Q: The target is cell division protein ZapA from Alphaproteobacteria: MKKKNTTKLPYSITTSTLTKINFLFELSEDTKSPISVHQLLDLILSYINKETKITKLSNGDIIQSLAMALAVRMKMVVADEKLVEKIVIDCVSKAINAAKKAEVNSHISGNS

The starting nanobody, numbered sequentially along its chain, is: EVQLVESGGGLVQAGGSLRLSCVASGIDVDELKAAWYRQPPGNERDWVATIDGGGTVYADSVKGRFTVSRDNAKNTLYLQMNSLEPEDTATYYCWDLDDDIWGQGTLVTVSS

A model of the two together, with the target as the first chain:
């Protein structure tokens, strides 16, 4: 029974334009704690938002830095490099697919 | 055969409090990875909170007002809702992240 199901993690954000985006991410079998993943993702996105206000980071700079962070973390893992690379690529692919399927709810401009 | 049963919903005045229960069977609650969702009338389900082995994360709209806890003796998750607002009116669901199992829901109505 346990091996049939993929653990799924809900995640929601509200943009500065008050658009709500609801994600449902599929987690790899190597994920031990969905809460730890959620909390770390919160910190990463919060830190990026804070830095964007201070240094006016572009979207291209943000994407480039996050891609490089993945590669750095891959190199720090003590395991078979090809296996770690496959896991990273699979995780990124699933996350992008979830973003493509995310529900965008909106559009109550001037709400409040 | 995991089952989740929600209860504790009802009518409450704005500013009031209510505690919802999610009784689990077929799994120990301390092993349960669960989420609370709510569905406002005529709208899609919104994620409220997620809990696993010792951590909890909350949607921004409920942080500081809602708390998830568990009672291992009763094999139950609780959602304590304080400072309720009319916007909290919804059917609340407990959901098993691993097995994609939903309860039947419990209705909360917050009157102004």
């Amino acid at each position: 029974m346990k091996k049939k199901n993929t653990t799924k993690l809900p995640y929601s954000i509200t943009t500065s334009t008050l658009t709500k985006i609801n994600f449902l991410f599929e987690l790899s079998e190597d994920t031990k704690s969905p809460i730890s993943v959620h909390q770390l993702l919160d910190l990463i996105l919060s830190y990026i938002n804070k830095e964007t206000k201070i240094t006016k980071l572009s979207n291209g700079d943000i994407i480039q830095s996050l891609a490089m962070a993945l590669a750095v973390r891959m190199k720090m893992v003590v395991a078979d490099e090809k296996l770690v690379e496959k896991i990273v690529i699979d995780c990124v692919s699933k996350a992008i697919n979830a973003a493509k399927k995310a529900e965008v709810n909106s559009h109550i401009s001037g709400n409040s | 055969e995991v089952q989740l049963v929600e209860s504790g919903g009802g009518l409450v005045q704005a500013g009031g409090s209510l505690r919802l229960s999610c009784v689990a069977s077929g799994i120990d609650v301390d092993e349960l990875k669960a989420a609370w969702y709510r569905q406002p009338p005529g709208n899609e389900r919104d994620w409220v909170a997620t809990i696993d082995g010792g951590g909890t994360v909350y949607a921004d709209s409920v942080k500081g007002r809602f708390t998830v806890s568990r009672d291992n003796a009763k094999n139950t998750l609780y959602l304590q809702m304080n400072s309720l607002e009319p916007e909290d009116t919804a059917t609340y669901y407990c959901w098993d992240l691993d097995d994609d199992i939903w309860g039947q829901g419990t209705l909360v109505t917050v009157s102004s």

A: All structures and effects here are computed, with the predicted interface assessed rather than anything measured.

Q: The first trial is Leu97Gly, in the binder's CDR3. The leucine rests against the target's Lys8 and Pro34, and its backbone hydrogen-bonds to that of Lys8. What happens?

A: Predicted affinity decreases sharply, and no reliable binding arrangement emerges. Glycine removes the nonpolar side chain and loosens the backbone, which probably undermines both kinds of contact.

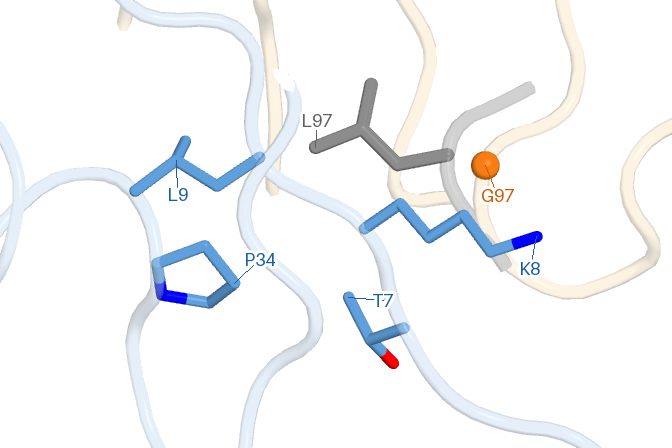
Leu97Gly beside target Thr7, Lys8, Leu9 and Pro34, with the old side chain gray, the new one orange and target residues blue. Here and below, any dashes link polar atoms that lie close in one sampled model; only those that persist from model to model count as bonds in the text.

Q: Also in CDR3, Asp99 only grazes the target's Asn5. What does Asp99Asn do?

A: Computed binding is essentially unchanged. Asparagine is just as marginal a contact, so the charge seems to matter little. The starting design stays.

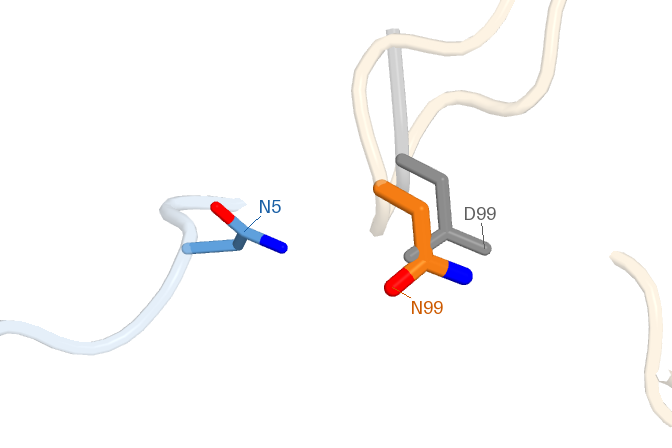
Asp99Asn near target Asn5.

Q: Its neighbor Asp100 brushes the target's Lys8. How does Asp100Gln fare?

A: It is predicted to bind better and becomes the best design so far. Glutamine hydrogen-bonds to the backbone of target Thr6 and lies against Lys8, although the binder's Trp95 loses contact with target Pro10. The longer side chain probably reaches partners that aspartate cannot.

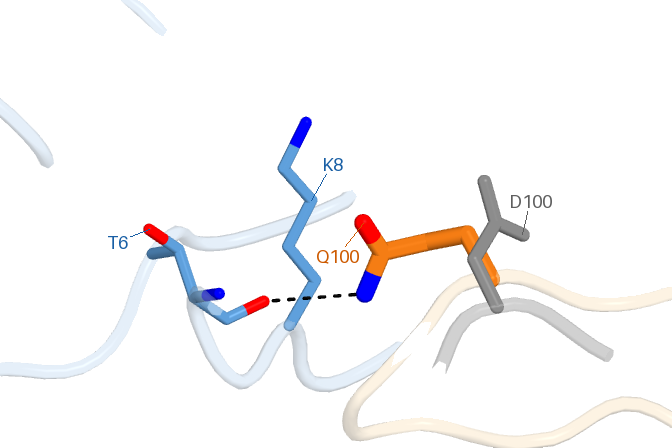
Asp100Gln with target Thr6 and Lys8.

Q: With Gln100 in place, what about Ile51Met? This CDR2 isoleucine makes only glancing contact with the target's Ile35.

A: The predicted effect is neutral, and the change is not kept. Methionine hardly meets Ile35 either, suggesting that this position contributes little directly.

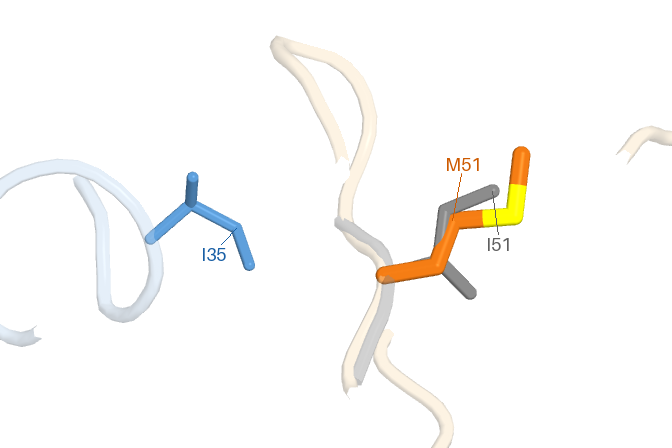
Ile51Met near target Ile35.

Q: Val57, also in CDR2, sits against Ile35, His38 and Gln39 on a target helix. What follows from Val57Gly?

A: Computed binding goes down steeply, and the binder cannot be placed with confidence. The likely cause is the loss of valine's nonpolar cover over that helix.

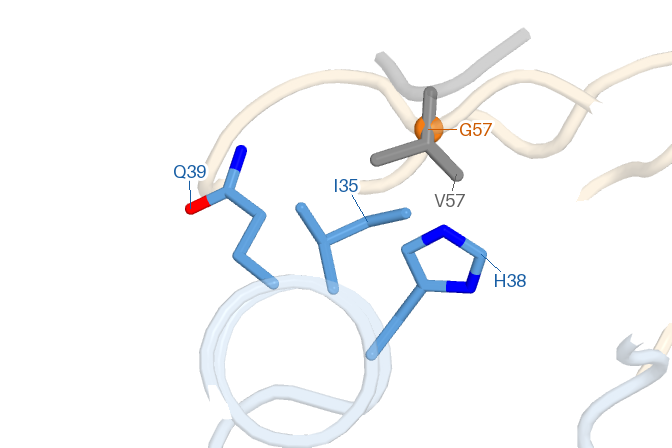
Val57Gly with target Ile35, His38 and Gln39.

Q: In CDR3, Asp98 hydrogen-bonds to the target's Thr7. How does Asp98Tyr compare?

A: It ranks far worse, with no dependable model of the complex. A bulky ring may be unable to fit where the short aspartate makes its hydrogen bond, though that is only an inference.

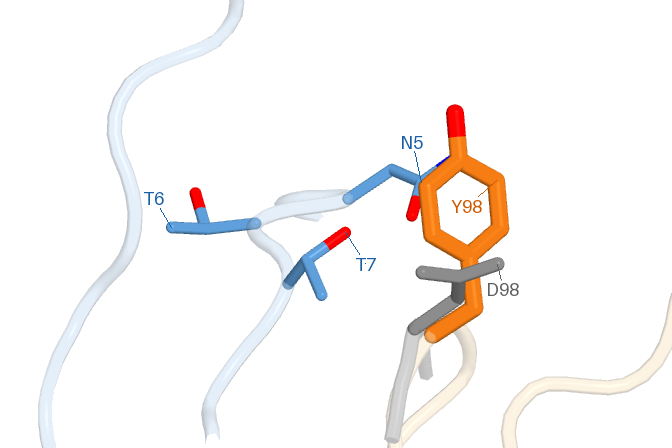
Asp98Tyr laid onto the earlier design's pose, with target Asn5, Thr6 and Thr7.

Q: Gly54 in CDR2 has no consistent contact with the target. What does Gly54Val bring?

A: Predicted affinity increases, so Val54 joins Gln100 in the best design so far. Valine settles against the target's Ser33, apparently adding contact surface where glycine offers none.

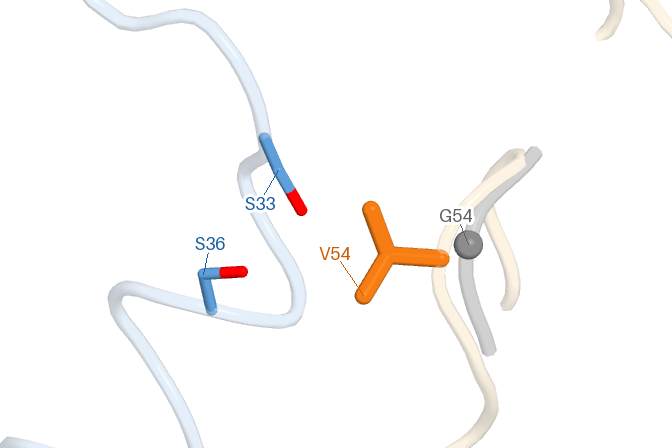
Gly54Val with target Ser33 and Ser36.

Q: The binder's Lys33, in CDR1, leans on the target's Pro34. What about Lys33Arg?

A: It ranks about level, and lysine stays. Arginine keeps the Pro34 contact and adds hydrogen bonds to target Thr7 and the backbone of Lys32. These bring no clear gain, perhaps because they merely replace bonds to water.

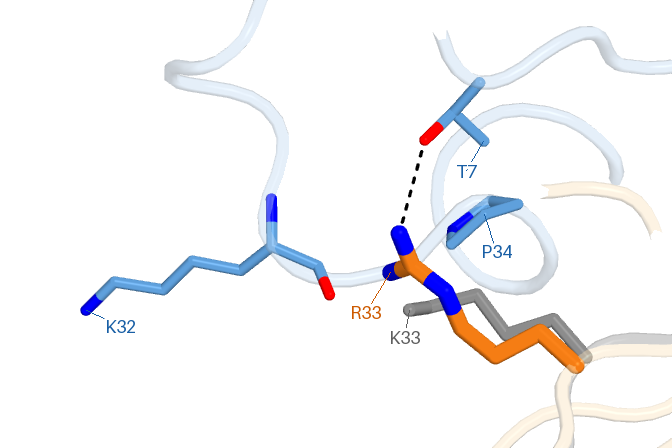
Lys33Arg with target Thr7, Lys32 and Pro34.

Q: Back at Val57, against the target's Ile35, His38 and Gln39, what does Val57Thr do?

A: The predicted effect is strongly negative. Threonine touches the same residues, so the contacts alone do not explain it. It has nearly valine's shape, with a hydroxyl replacing a methyl, and burying that polar group may be costly. Together with the glycine result, this suggests a need for nonpolar bulk.

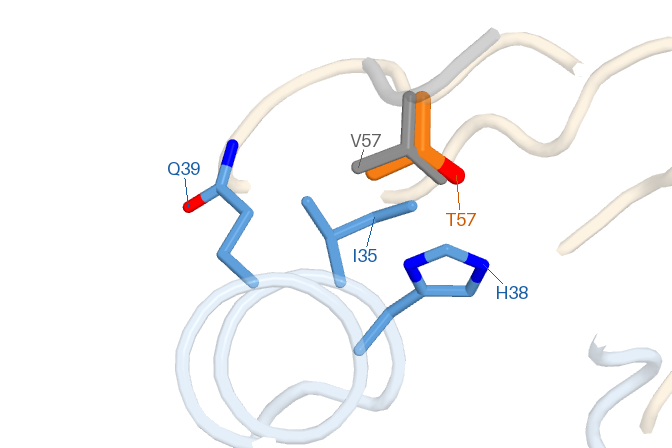
Val57Thr with target Ile35, His38 and Gln39.

Q: In the best design so far, Asp99 hydrogen-bonds to the target's Asn5. How does Asp99Tyr turn out?

A: Predicted affinity holds about steady, so aspartate remains. Tyrosine lies along target Lys3 and Lys4, while its backbone hydrogen-bonds to Asn5. This end of the target may be flexible enough to accommodate different side chains without favoring any.

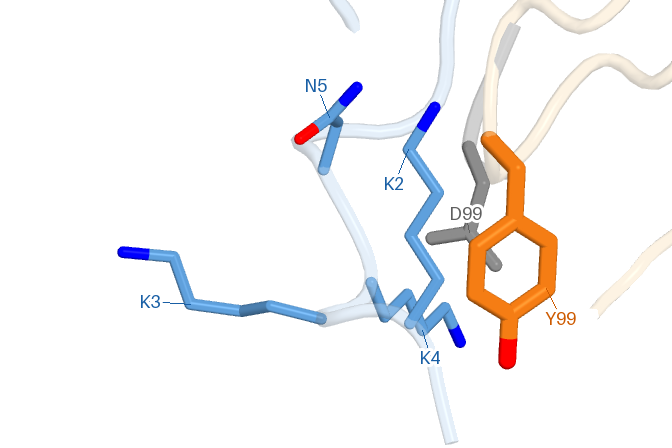
Asp99Tyr with target Lys2, Lys3, Lys4 and Asn5.

Q: Thr50 in CDR2 contacts the target's Ile35. What is the effect of Thr50Ile?

A: Computed binding goes up, and Ile50 is carried forward with Val54 and Gln100. Isoleucine keeps Ile35 and also reaches target Leu9 and Pro10, a nonpolar patch that plausibly suits it better than a hydroxyl-bearing threonine. Elsewhere, the binder's Trp47 gains a hydrogen bond to target Ser12, and its Asp52 nestles against Ser33.

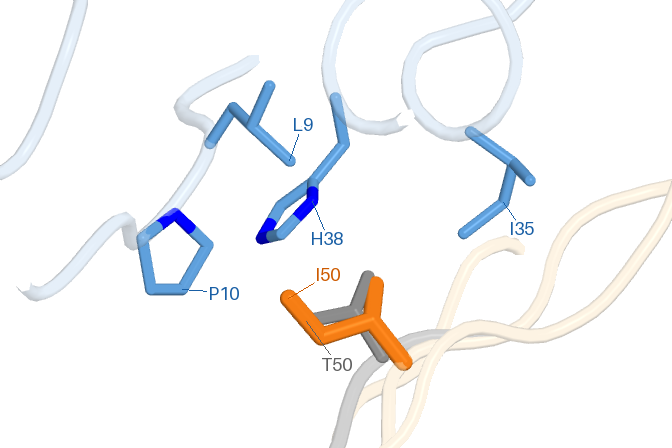
Thr50Ile with target Leu9, Pro10, Ile35 and His38.

Q: Leu97 now touches the target's Pro34 and retains its backbone hydrogen bond with Lys8. What about Leu97Pro?

A: That variant is predicted to bind much worse. The backbone bond survives, and the binder's Glu44 gains a hydrogen bond to target Asn105, but the Pro34 contact disappears. Proline probably lacks leucine's reach, and its ring may also strain the loop.

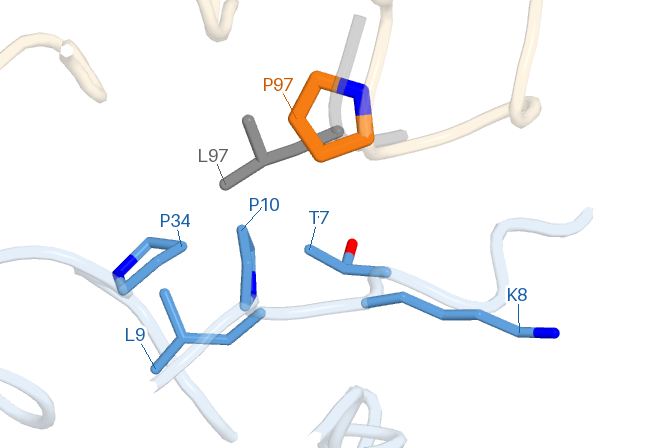
Leu97Pro with target Lys8, Leu9, Pro10 and Pro34.

Q: What happens with Lys33Tyr, again replacing the binder lysine that rests on the target's Pro34?

A: There is a large decrease in predicted affinity. Tyrosine contacts target Thr7, Lys8 and Pro34 and hydrogen-bonds to the Lys8 backbone, while the binder's Leu97 picks up Pro10. However, the binder's Ile50, Asp52 and Trp95 lose their packing against Leu9, Ser33 and Lys8, respectively. The rigid ring seems to disturb its neighbors in a way that flexible lysine and arginine avoid.

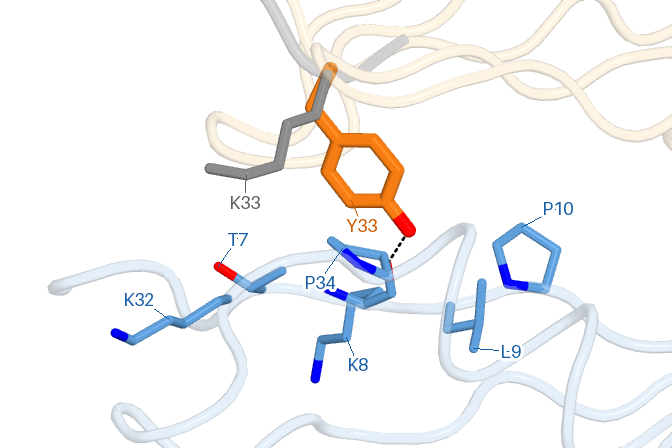
Lys33Tyr with target Thr7, Lys8, Lys32 and Pro34.

Q: Trp95 in CDR3 spans the target's Lys8, Pro10 and Leu24. How does Trp95Phe do?

A: It ranks worse. Phenylalanine holds no lasting contact with the target, although the binder's Leu97 now meets Pro10. The smaller ring is probably too short to bridge the gap that tryptophan fills.

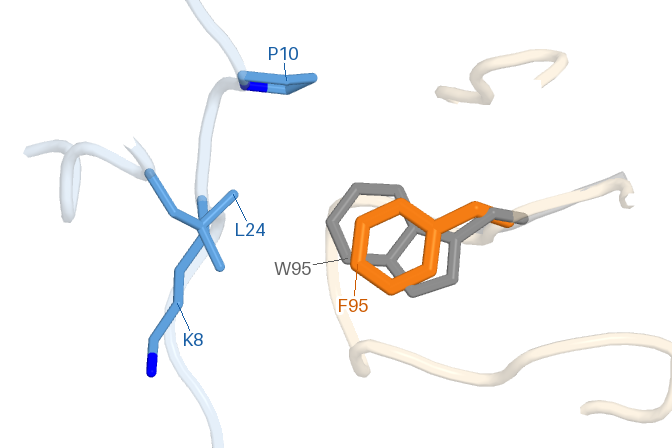
Trp95Phe with target Lys8, Pro10 and Leu24.

Q: And Leu97Ser, at the leucine that lies on target Pro34 and pairs its backbone with Lys8?

A: Computed binding goes down, though less steeply than with glycine or proline. Serine keeps the backbone bond but misses Pro34, and the binder's Asp99 loses its hydrogen bond to target Asn5. All three replacements point to the value of leucine's side chain, with glycine and proline perhaps also upsetting the backbone.

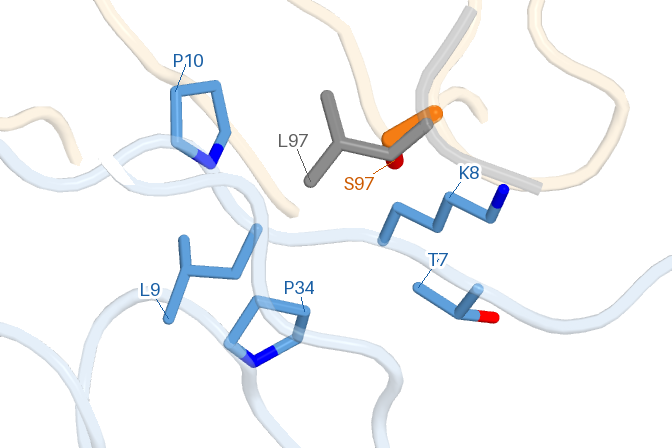
Leu97Ser with target Lys8, Leu9, Pro10 and Pro34.

Q: Asp99 now both hydrogen-bonds to and packs against the target's Asn5. What does Asp99Asn do in this setting?

A: Predicted affinity scarcely moves, and the change is not adopted. Asparagine preserves the hydrogen bond without the packing, again suggesting that this position needs no charge.

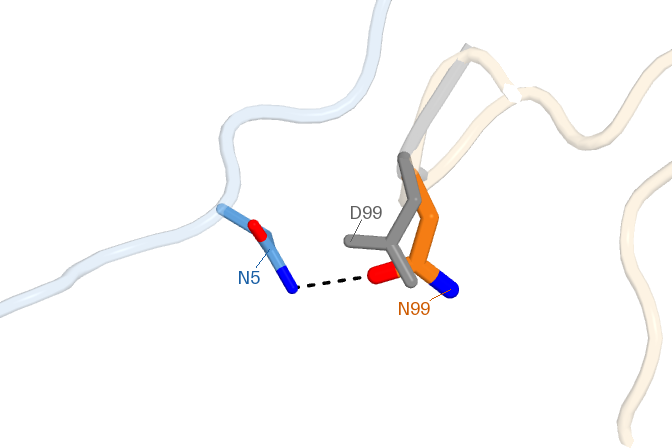
Asp99Asn with target Asn5.

Q: Asp52 in CDR2 sits against the target's Ser33, Pro34 and Ile35, hydrogen-bonding to Ser33 and the Ile35 backbone. What about Asp52Asn?

A: The predicted effect is heavily negative, and no convincing complex forms. Aspartate lies at the start of a target helix, where exposed backbone NH groups favor a negatively charged acceptor. Asparagine loses the charge and swaps an acceptor for a donor, which probably breaks that arrangement.

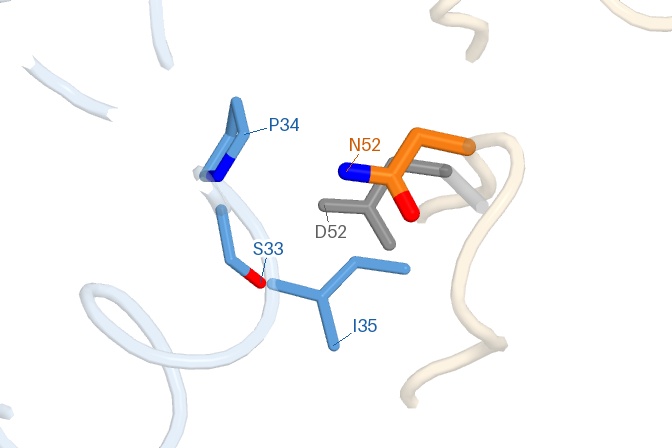
Asp52Asn with target Ser33, Pro34 and Ile35.

Q: Which design comes out best overall?

A: The one carrying Thr50Ile/Gly54Val/Asp100Gln. It is predicted to bind far better than the start, with a confidently modelled interface.

Its sequence is: EVQLVESGGGLVQAGGSLRLSCVASGIDVDELKAAWYRQPPGNERDWVAIIDGVGTVYADSVKGRFTVSRDNAKNTLYLQMNSLEPEDTATYYCWDLDDQIWGQGTLVTVSS

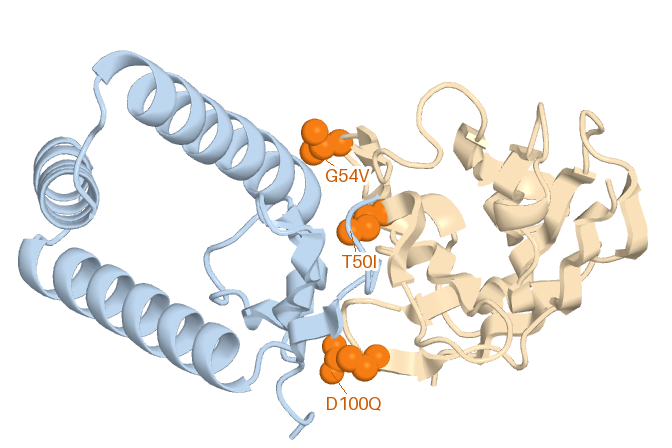
The whole final complex, with the target pale blue, the binder pale orange and the side chains of Thr50Ile/Gly54Val/Asp100Gln as orange spheres.

Q: What does this target want from a binder?

A: The predictions favor nonpolar cover over the target's strand at Lys8 to Pro10 and the region around Pro34 and Ile35. On the binder, that means isoleucine at 50, valine at 57, a large aromatic tryptophan at 95 and leucine at 97, with valine at 54 adding contact at target Ser33.

They also favor well-placed polar groups: binder Asp52 at the start of the helix, Asp98 at target Thr7 and Gln100 reaching the Thr6 backbone. Binder position 33 suits a long, flexible lysine or arginine, while 51 and 99 tolerate the changes tried. The framework's Tyr37 and Trp47 rest on target Pro10, and its Asp46 forms a salt bridge with Lys20, but these go untested.

The predictions argue against shrinking binder residues 57, 95 or 97, adding a hydroxyl at 57, removing the charge at 52, or putting tyrosine at 33 or 98. Extra contacts alone do not ensure better predicted binding, especially when they come at the expense of existing ones.